# Mutations at the interface of a minibinder with coral dgcr6

Target, protein dgcr6 from Scleractinia: MSYFYSGGGGQRQPKWNYQTNLDPNLLATVRDEMLRKEEEYRKEQQRIEAEQKRLTSFLTQLQAMVRDLPGTYKKKFTYDVLSGIATCLLDGTVFEIVKGLEDIQQLSERNLLNKRMKIVNSQKAQKMQMAKKQKMPCRNVNKDPIICLLWRLQMLRKRRL

Starting minibinder, 63 residues: MEFDVEFAVKSFKKSSSSGSSSSSALRKFIKKFMKKLGLEDLSEDELYELLFIIYKIRKKENQ

Predicted complex (target, then binder):
């Protein structure tokens, strides 16, 4: 039974190696591979279970929200369609569509706000320029009485219009 | 700010392919998605409701 040795320099004490294929280093290697494969199997089962829970959660939410829609909308959102949508949600592809639309709305809202602020600032500057024209000519009247009279006439014409 | 699907889609149509490659890519993706699911015959209102439902689900995922 000592002939269970693997060839070459791997020979061992004959009386404990009655099975020549039972090299202690080979046994440790097989054990380590079996432990690694068991861990891989457990991780894969956890991943599958998590994916199934996520899919069920999406489908349940879709069914609940479609149930609240007006009846004409319900006809097109069949169970098969909702299952297909739920599957698409798993990879996040459809969520990117919705994110893109949200980003477009936020950009559009910022542009509208900036346009409003430009109008407000333009109105402030125009009001300040009108106040300067009214005060500046009145303050200079002592130097040029004719200019003050012309300014008053101009202001009366604007108020009538 | 609350998400308004109709406003977002209208803003997307105004920014249509005239100068934005991101807008063009999004439009192509929506068409491809709709075709895959057999939803090419959805009205605009039906599409808005679907997109709003998906928006709500996305918000719950982020909690």
């Amino acid at each position: 039974m000592s002939y269970f040795y693997s060839g070459g320099g791997g020979q061992r004490q004959p009386k404990w190696n009655y099975q020549t294929n039972l090299d202690p280093n080979l046994l440790a290697t097989v054990r380590d591979e079996m432990l690694r494969k068991e861990e891989e199997y457990r991780k894969e089962q956890q991943r599958i279970e998590a994916e199934q829970k996520r899919l069920t959660s999406f489908l349940t939410q879709l069914q609940a929200m479609v149930r609240d829609l007006p009846g004409t909308y319900k006809k097109k959102f069949t169970y098969d369609v909702l299952s297909g949508i739920a599957t698409c949600l798993l990879d996040g592809t459809v969520f990117e569509i919705v994110k893109g639309l949200e980003d477009i709305q936020q950009l559009s809202e910022r542009n509208l706000l900036n346009k409003r602020m430009k109008i407000v600032n333009s109105q402030k500057a125009q009001k300040m320029q009108m106040a300067k024209k009214q005060k500046m000519p009145c303050r200079n009247v002592n130097k040029d009485p004719i200019i003050c009279l012309l300014w008053r006439l101009q202001m009366l014409r604007k108020r009538r219009l | 700010m609350e998400f308004d699907v109709e406003f977002a889609v209208k803003s997307f149509k105004k920014s249509s392919s005239s100068g934005s490659s991101s807008s063009s890519a999004l439009r192509k993706f929506i068409k491809k998605f709709m075709k895959k699911l057999g939803l090419e015959d959805l009205s605009e209102d039906e599409l808005y409701e679907l997109l709003f439902i998906i928006y709500k689900i996305r918000k719950k995922e982020n909690q």

The site is mostly helical. Target residues F58, L62, M65, L69, Y73, F77, I85 and F95 form a largely hydrophobic surface for binder helix 3, while helix 2 lies against target C88, V94 and I97. The binder's N-terminal loop and helix 1 meet target L101 and the more polar stretch from E102 to E109.

All structures and binding outcomes here come from computational prediction, and none has been measured experimentally. Each variant carries mutations in the binder and is compared with its parent, the best design up to that point.

## Helices 1 and 3

F12->Y leaves predicted binding essentially unchanged. In helix 1, F12 rests against target L101 and I104, whereas the tyrosine keeps only I104. Elsewhere, binder I54 picks up target L89. The added hydroxyl appears tolerated but offers no advantage, and the parent keeps F12.

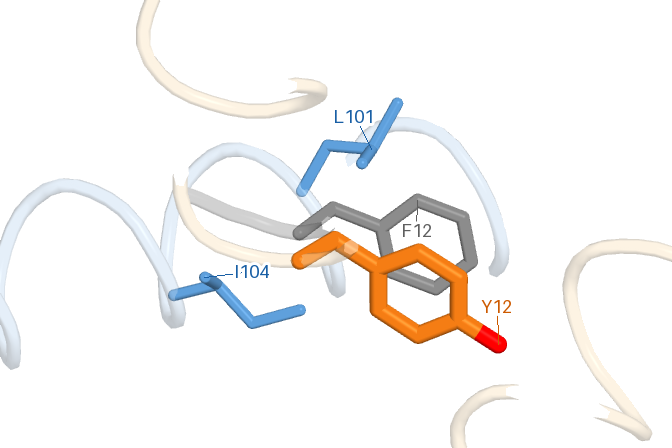
F12->Y beside target L101 and I104, with the old side chain in gray, the new one in orange and target residues in blue. Each close-up shows one of several predicted models, with close polar atoms joined by dashes; the description keeps to bonds found in a majority of the models.

With K56->P/K59->R, predicted binding is sharply reduced. Both positions lie in helix 3, where K56 touches target M65 and K59 forms a salt bridge with target E102. The variant cannot be placed reliably on the target. Arginine conserves the charge, while proline lacks the amide hydrogen needed for helical hydrogen bonding, so proline is the likelier cause, although the two are not tested separately.

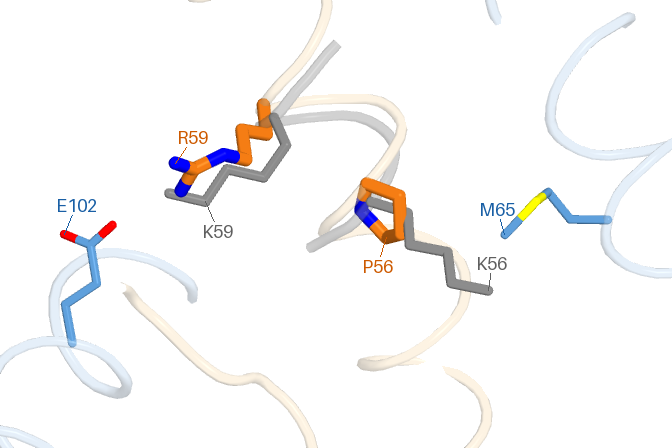
K56->P/K59->R with target M65 and E102.

A8->G/I57->W also comes out far behind in the prediction. In the parent, A8 of helix 1 contacts target L101, and I57 of helix 3 sits among target F58, Q61, L62, M65 and F95. No dependable binding mode emerges for the variant. Tryptophan may be too bulky for this pocket, and glycine may loosen helix 1.

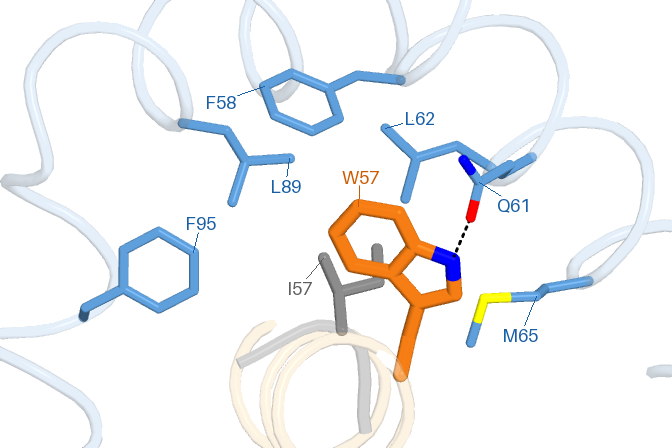
I57->W among target F58, Q61, L62, M65, L89 and F95.

## Around target Q105

A8->H improves predicted binding. Histidine retains the alanine's contact with target L101 and adds a hydrogen bond to target Q105. Nearby, binder M1 gains contacts with target Q105 and Q106, although binder S11 loses its hydrogen bond to target S108. A ring that can both pack and hydrogen-bond plausibly suits this border between nonpolar and polar surface. The variant becomes the parent.

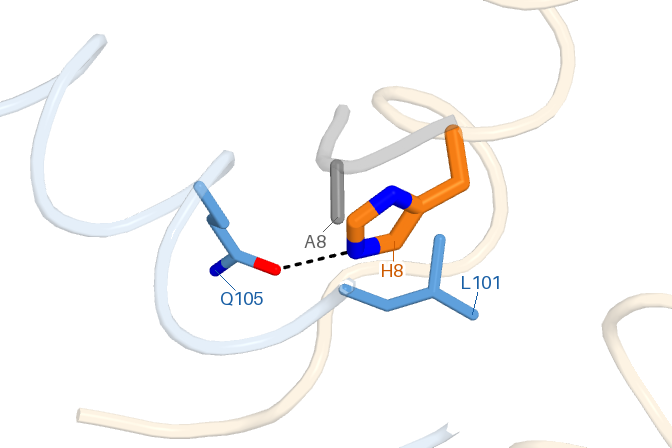
A8->H with target L101 and Q105.

D4->N falls behind this new parent in the prediction. The loop residue hydrogen-bonds to target Q105 through its backbone, and asparagine does the same. Contacts are lost elsewhere, between binder M1 and target Q105 and between binder I54 and target L89. Removing the negative charge may affect the loop, but the local contacts do not explain the result.

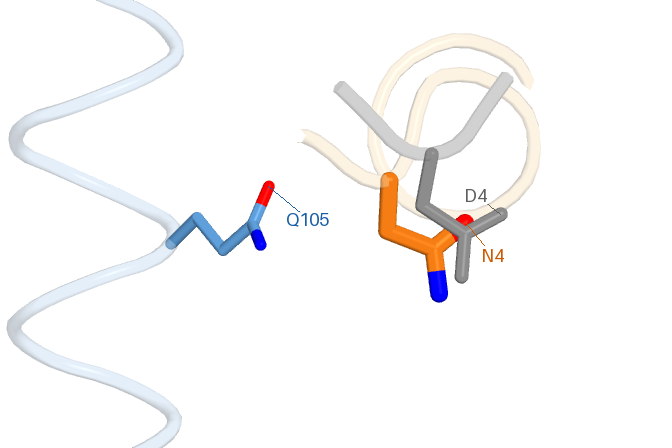
D4->N next to target Q105.

## The hydrophobic face and the N-terminus

Predicted binding drops steeply with I53->P/E61->V. In helix 3 of the parent, I53 lies against target M65 and L69, while E61 pairs with target R54 and touches target F58. The variant has no reliable bound arrangement. Proline probably distorts the helix and valine cannot form the salt bridge, but their separate effects are unknown.

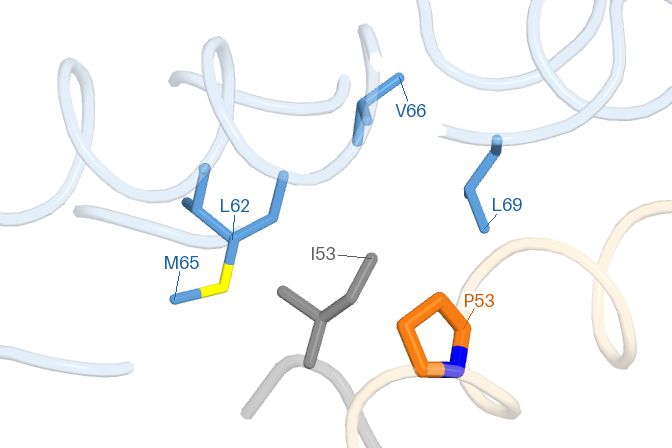
I53->P laid onto the parent's pose, with target L62, M65, V66 and L69.

M1->Y/F29->Y greatly reduces predicted binding. Binder M1 extends along target E102, Q105, Q106 and E109, whereas Y1 finds no lasting contact. In helix 2, F29 rests on target T93 and I97, but Y29 only grazes target E96 and I97. The binder shifts, and the backbone hydrogen bonds from its E2 and D4 to target Q105 disappear. Either mutation could contribute to this loosening of the N-terminal loop.

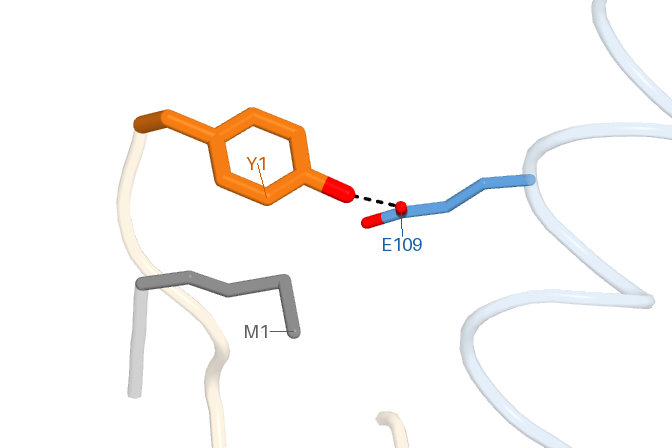
M1->Y near target E109, with the parent laid onto the variant's pose.

F33->E/Y55->F trails the parent by a wide margin in the prediction. F33 of helix 2 nestles against target C88, V94 and I97, while glutamate merely brushes C88. In helix 3, F55 keeps the tyrosine's contact with target V98 and adds target E102. The binder moves, and its M1 loses much of its contact. A carboxylate seems ill suited to the nonpolar patch, but the pair cannot establish that.

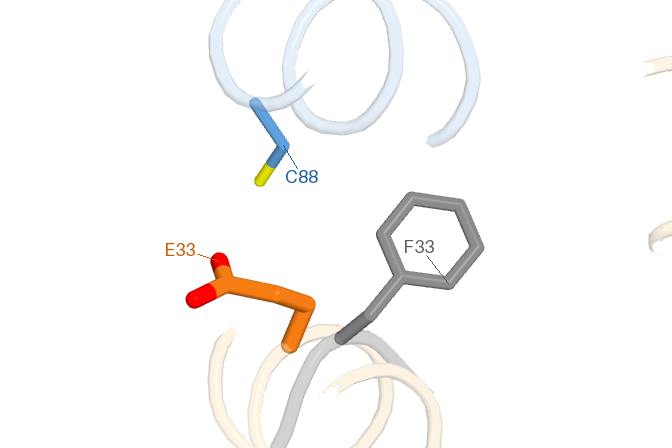
F33->E near target C88, with the parent laid onto the variant's pose.

## Helix 3 at target V98

Y55->F alone strongly reduces predicted binding, so the preceding loss need not stem from F33->E. Phenylalanine again keeps target V98 and adds target E102, while binder M1 loses target Q105, Q106 and E109. Only a hydroxyl is removed, which suggests that it matters, although the contacts at position 55 do not reveal why.

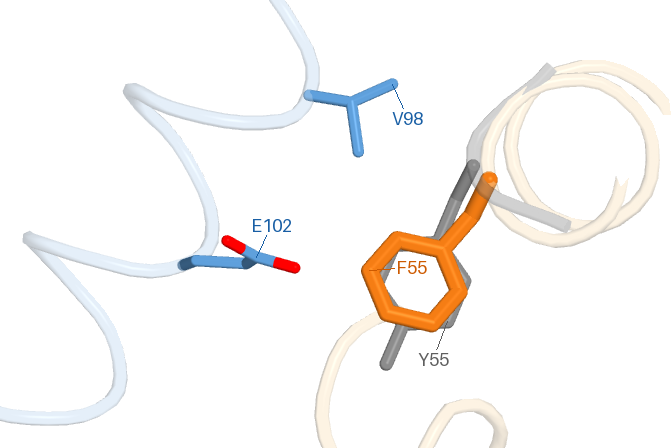
Y55->F with target V98 and E102.

For Y55->W/E61->K, predicted binding is reduced. Tryptophan preserves the contact with target V98. Lysine gives up the glutamate's salt bridge to target R54 and its contact with F58, touching target F95 instead. Binder E2 also loses its backbone hydrogen bond to target Q105. Charge reversal near the arginine is a plausible cost, but so is replacing the tyrosine.

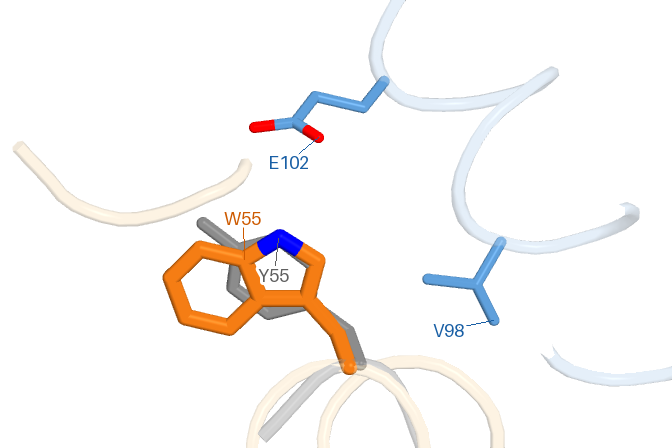
Y55->W with target V98 and E102.

## Packing along the binder helices

L50->V comes out far behind in the prediction. The leucine in helix 3 reaches target F77 and I85, and with valine the complex is no longer modelled with confidence. Valine is shorter and branches next to the backbone, so it may both fall short of this surface and support the helix less well.

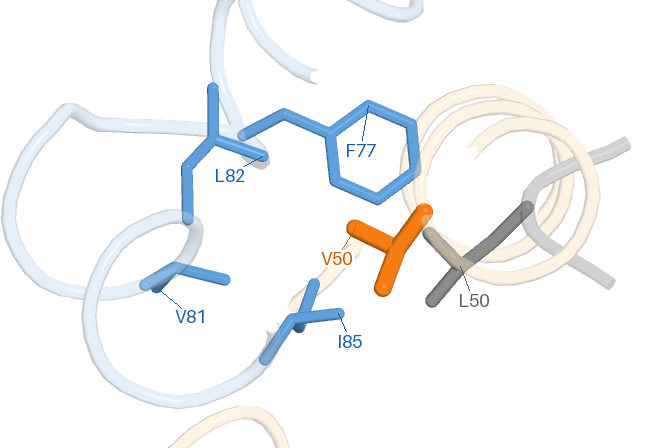
L50->V laid onto the parent's pose, with target F77, V81, L82 and I85.

H8->L/L26->V causes a large reduction in predicted binding. L8 still touches target L101 but cannot make the histidine's hydrogen bond to target Q105. In helix 2, position 26 exchanges target I97, G100 and L101 for I104, and binder I30 also loses target I97. The result fits a useful polar contact at position 8, though the smaller side chain at 26 could also account for it.

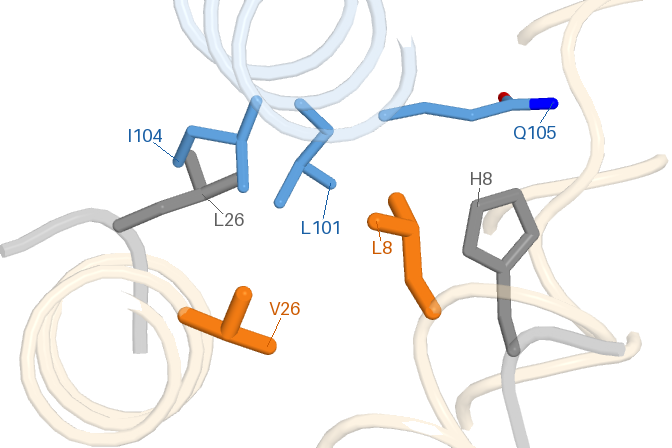
H8->L/L26->V with target L101, I104 and Q105, the parent laid onto the variant's pose.

With I57->T, predicted binding is much reduced. Isoleucine occupies the pocket lined by target F58, Q61, L62, M65 and F95, whereas the threonine variant has no well-defined position on the target. A smaller, polar side chain probably fills this mostly nonpolar space poorly. Together with the earlier tryptophan pair, this suggests a preference for a medium-sized hydrophobic residue.

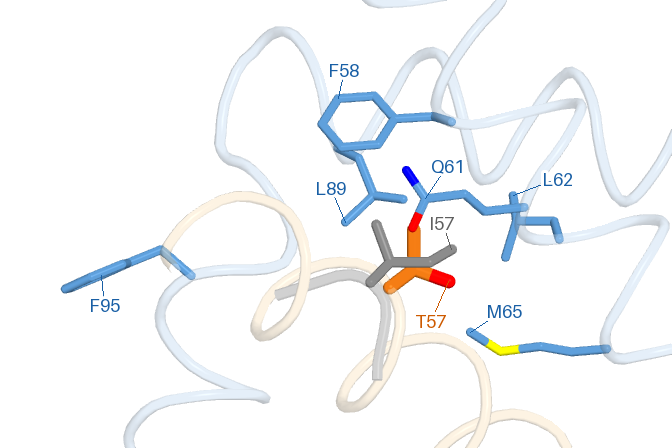
I57->T among target F58, Q61, L62, M65, L89 and F95.

## The N-terminal half of helix 3

G19->E/E49->I comes out ahead in the prediction. Loop position 19 makes no persistent target contact before or after. E49 touches only target Y73 in the parent, while isoleucine reaches target L69, Y73 and F77. Binder H8 also gains a hydrogen bond to the backbone of target L101, although binder D41 loses one to target K76. Replacing a charge at a hydrophobic patch is the likelier source of the gain, but G19->E may contribute. Both mutations are carried forward.

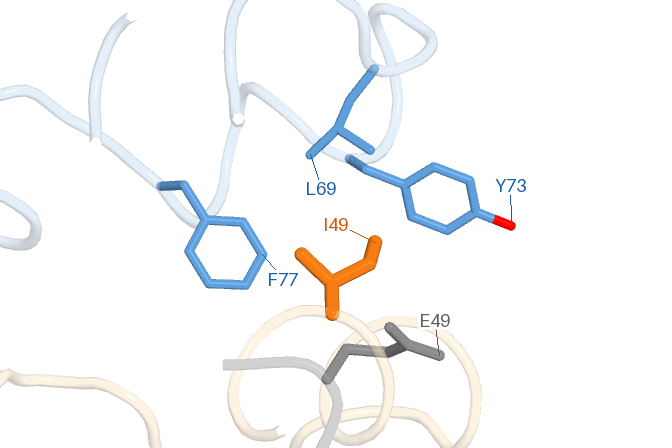
E49->I with target L69, Y73 and F77.

L51->S reduces predicted binding severely. The leucine makes only glancing contact with target L101, yet the serine variant yields no trustworthy complex. Direct contacts do not explain so large an effect; L51 may instead help hold the binder's own helices together.

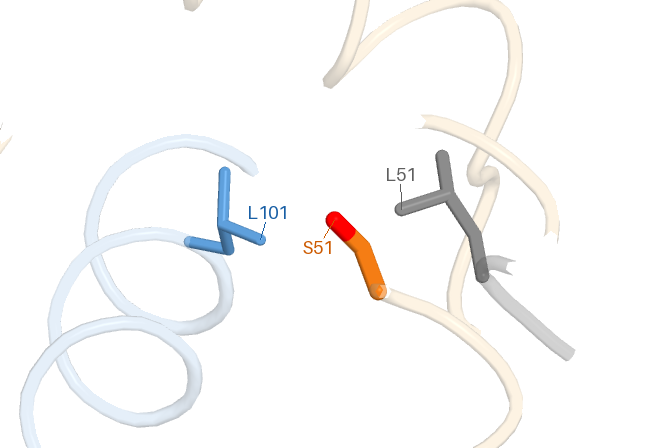
L51->S near target L101.

I49->F is about level with the parent in the prediction. Phenylalanine keeps target L69 and F77, loses Y73 and reaches M65 and V66. The patch appears to accept either an aliphatic or an aromatic side chain, with no clear benefit from extra bulk. I49 is retained.

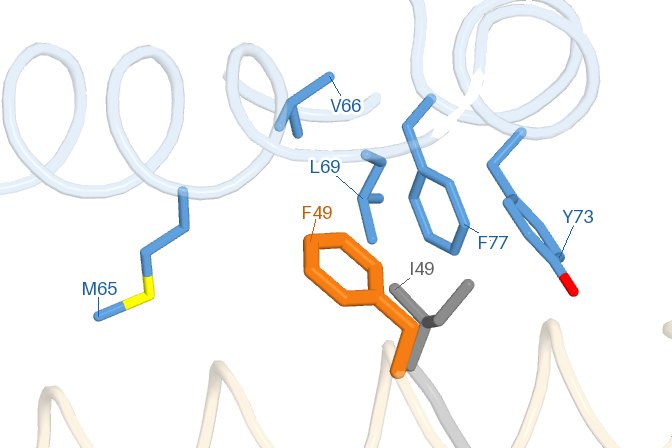
I49->F with target M65, V66, L69, Y73 and F77.

## The whole interface

The best design carries A8->H/G19->E/E49->I. It comes out far ahead of the starting design in the prediction, and its interface is modelled with confidence.

Its sequence is: MEFDVEFHVKSFKKSSSSESSSSSALRKFIKKFMKKLGLEDLSEDELYILLFIIYKIRKKENQ

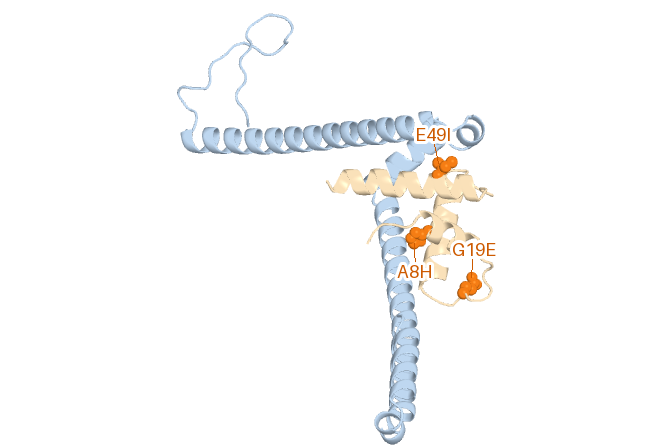
The final complex, with the target in pale blue, the binder in pale orange and side chains that differ from the start as orange spheres.

Against this target, the predictions favor a hydrophobic face on binder helix 3: isoleucine or phenylalanine at 49 for target L69 and F77, leucine at 50 for F77, and isoleucine at 57 for the pocket around F58, L62 and M65. They also favor keeping binder L51 and Y55, despite their modest target contacts. At the polar end of the site, they favor histidine at binder position 8, which can both pack against target L101 and hydrogen-bond to Q105, and aspartate over asparagine at position 4.

Evidence for keeping the binder's nonpolar M1, L26, F29, F33 and I53, and its E61 opposite target R54, is less direct because it comes from paired mutations. The same caution applies to avoiding proline in helix 3 and tryptophan at 57. The changes the predictions most clearly disfavor are shortening L50, putting small polar residues at 51 or 57, and removing the hydroxyl of Y55.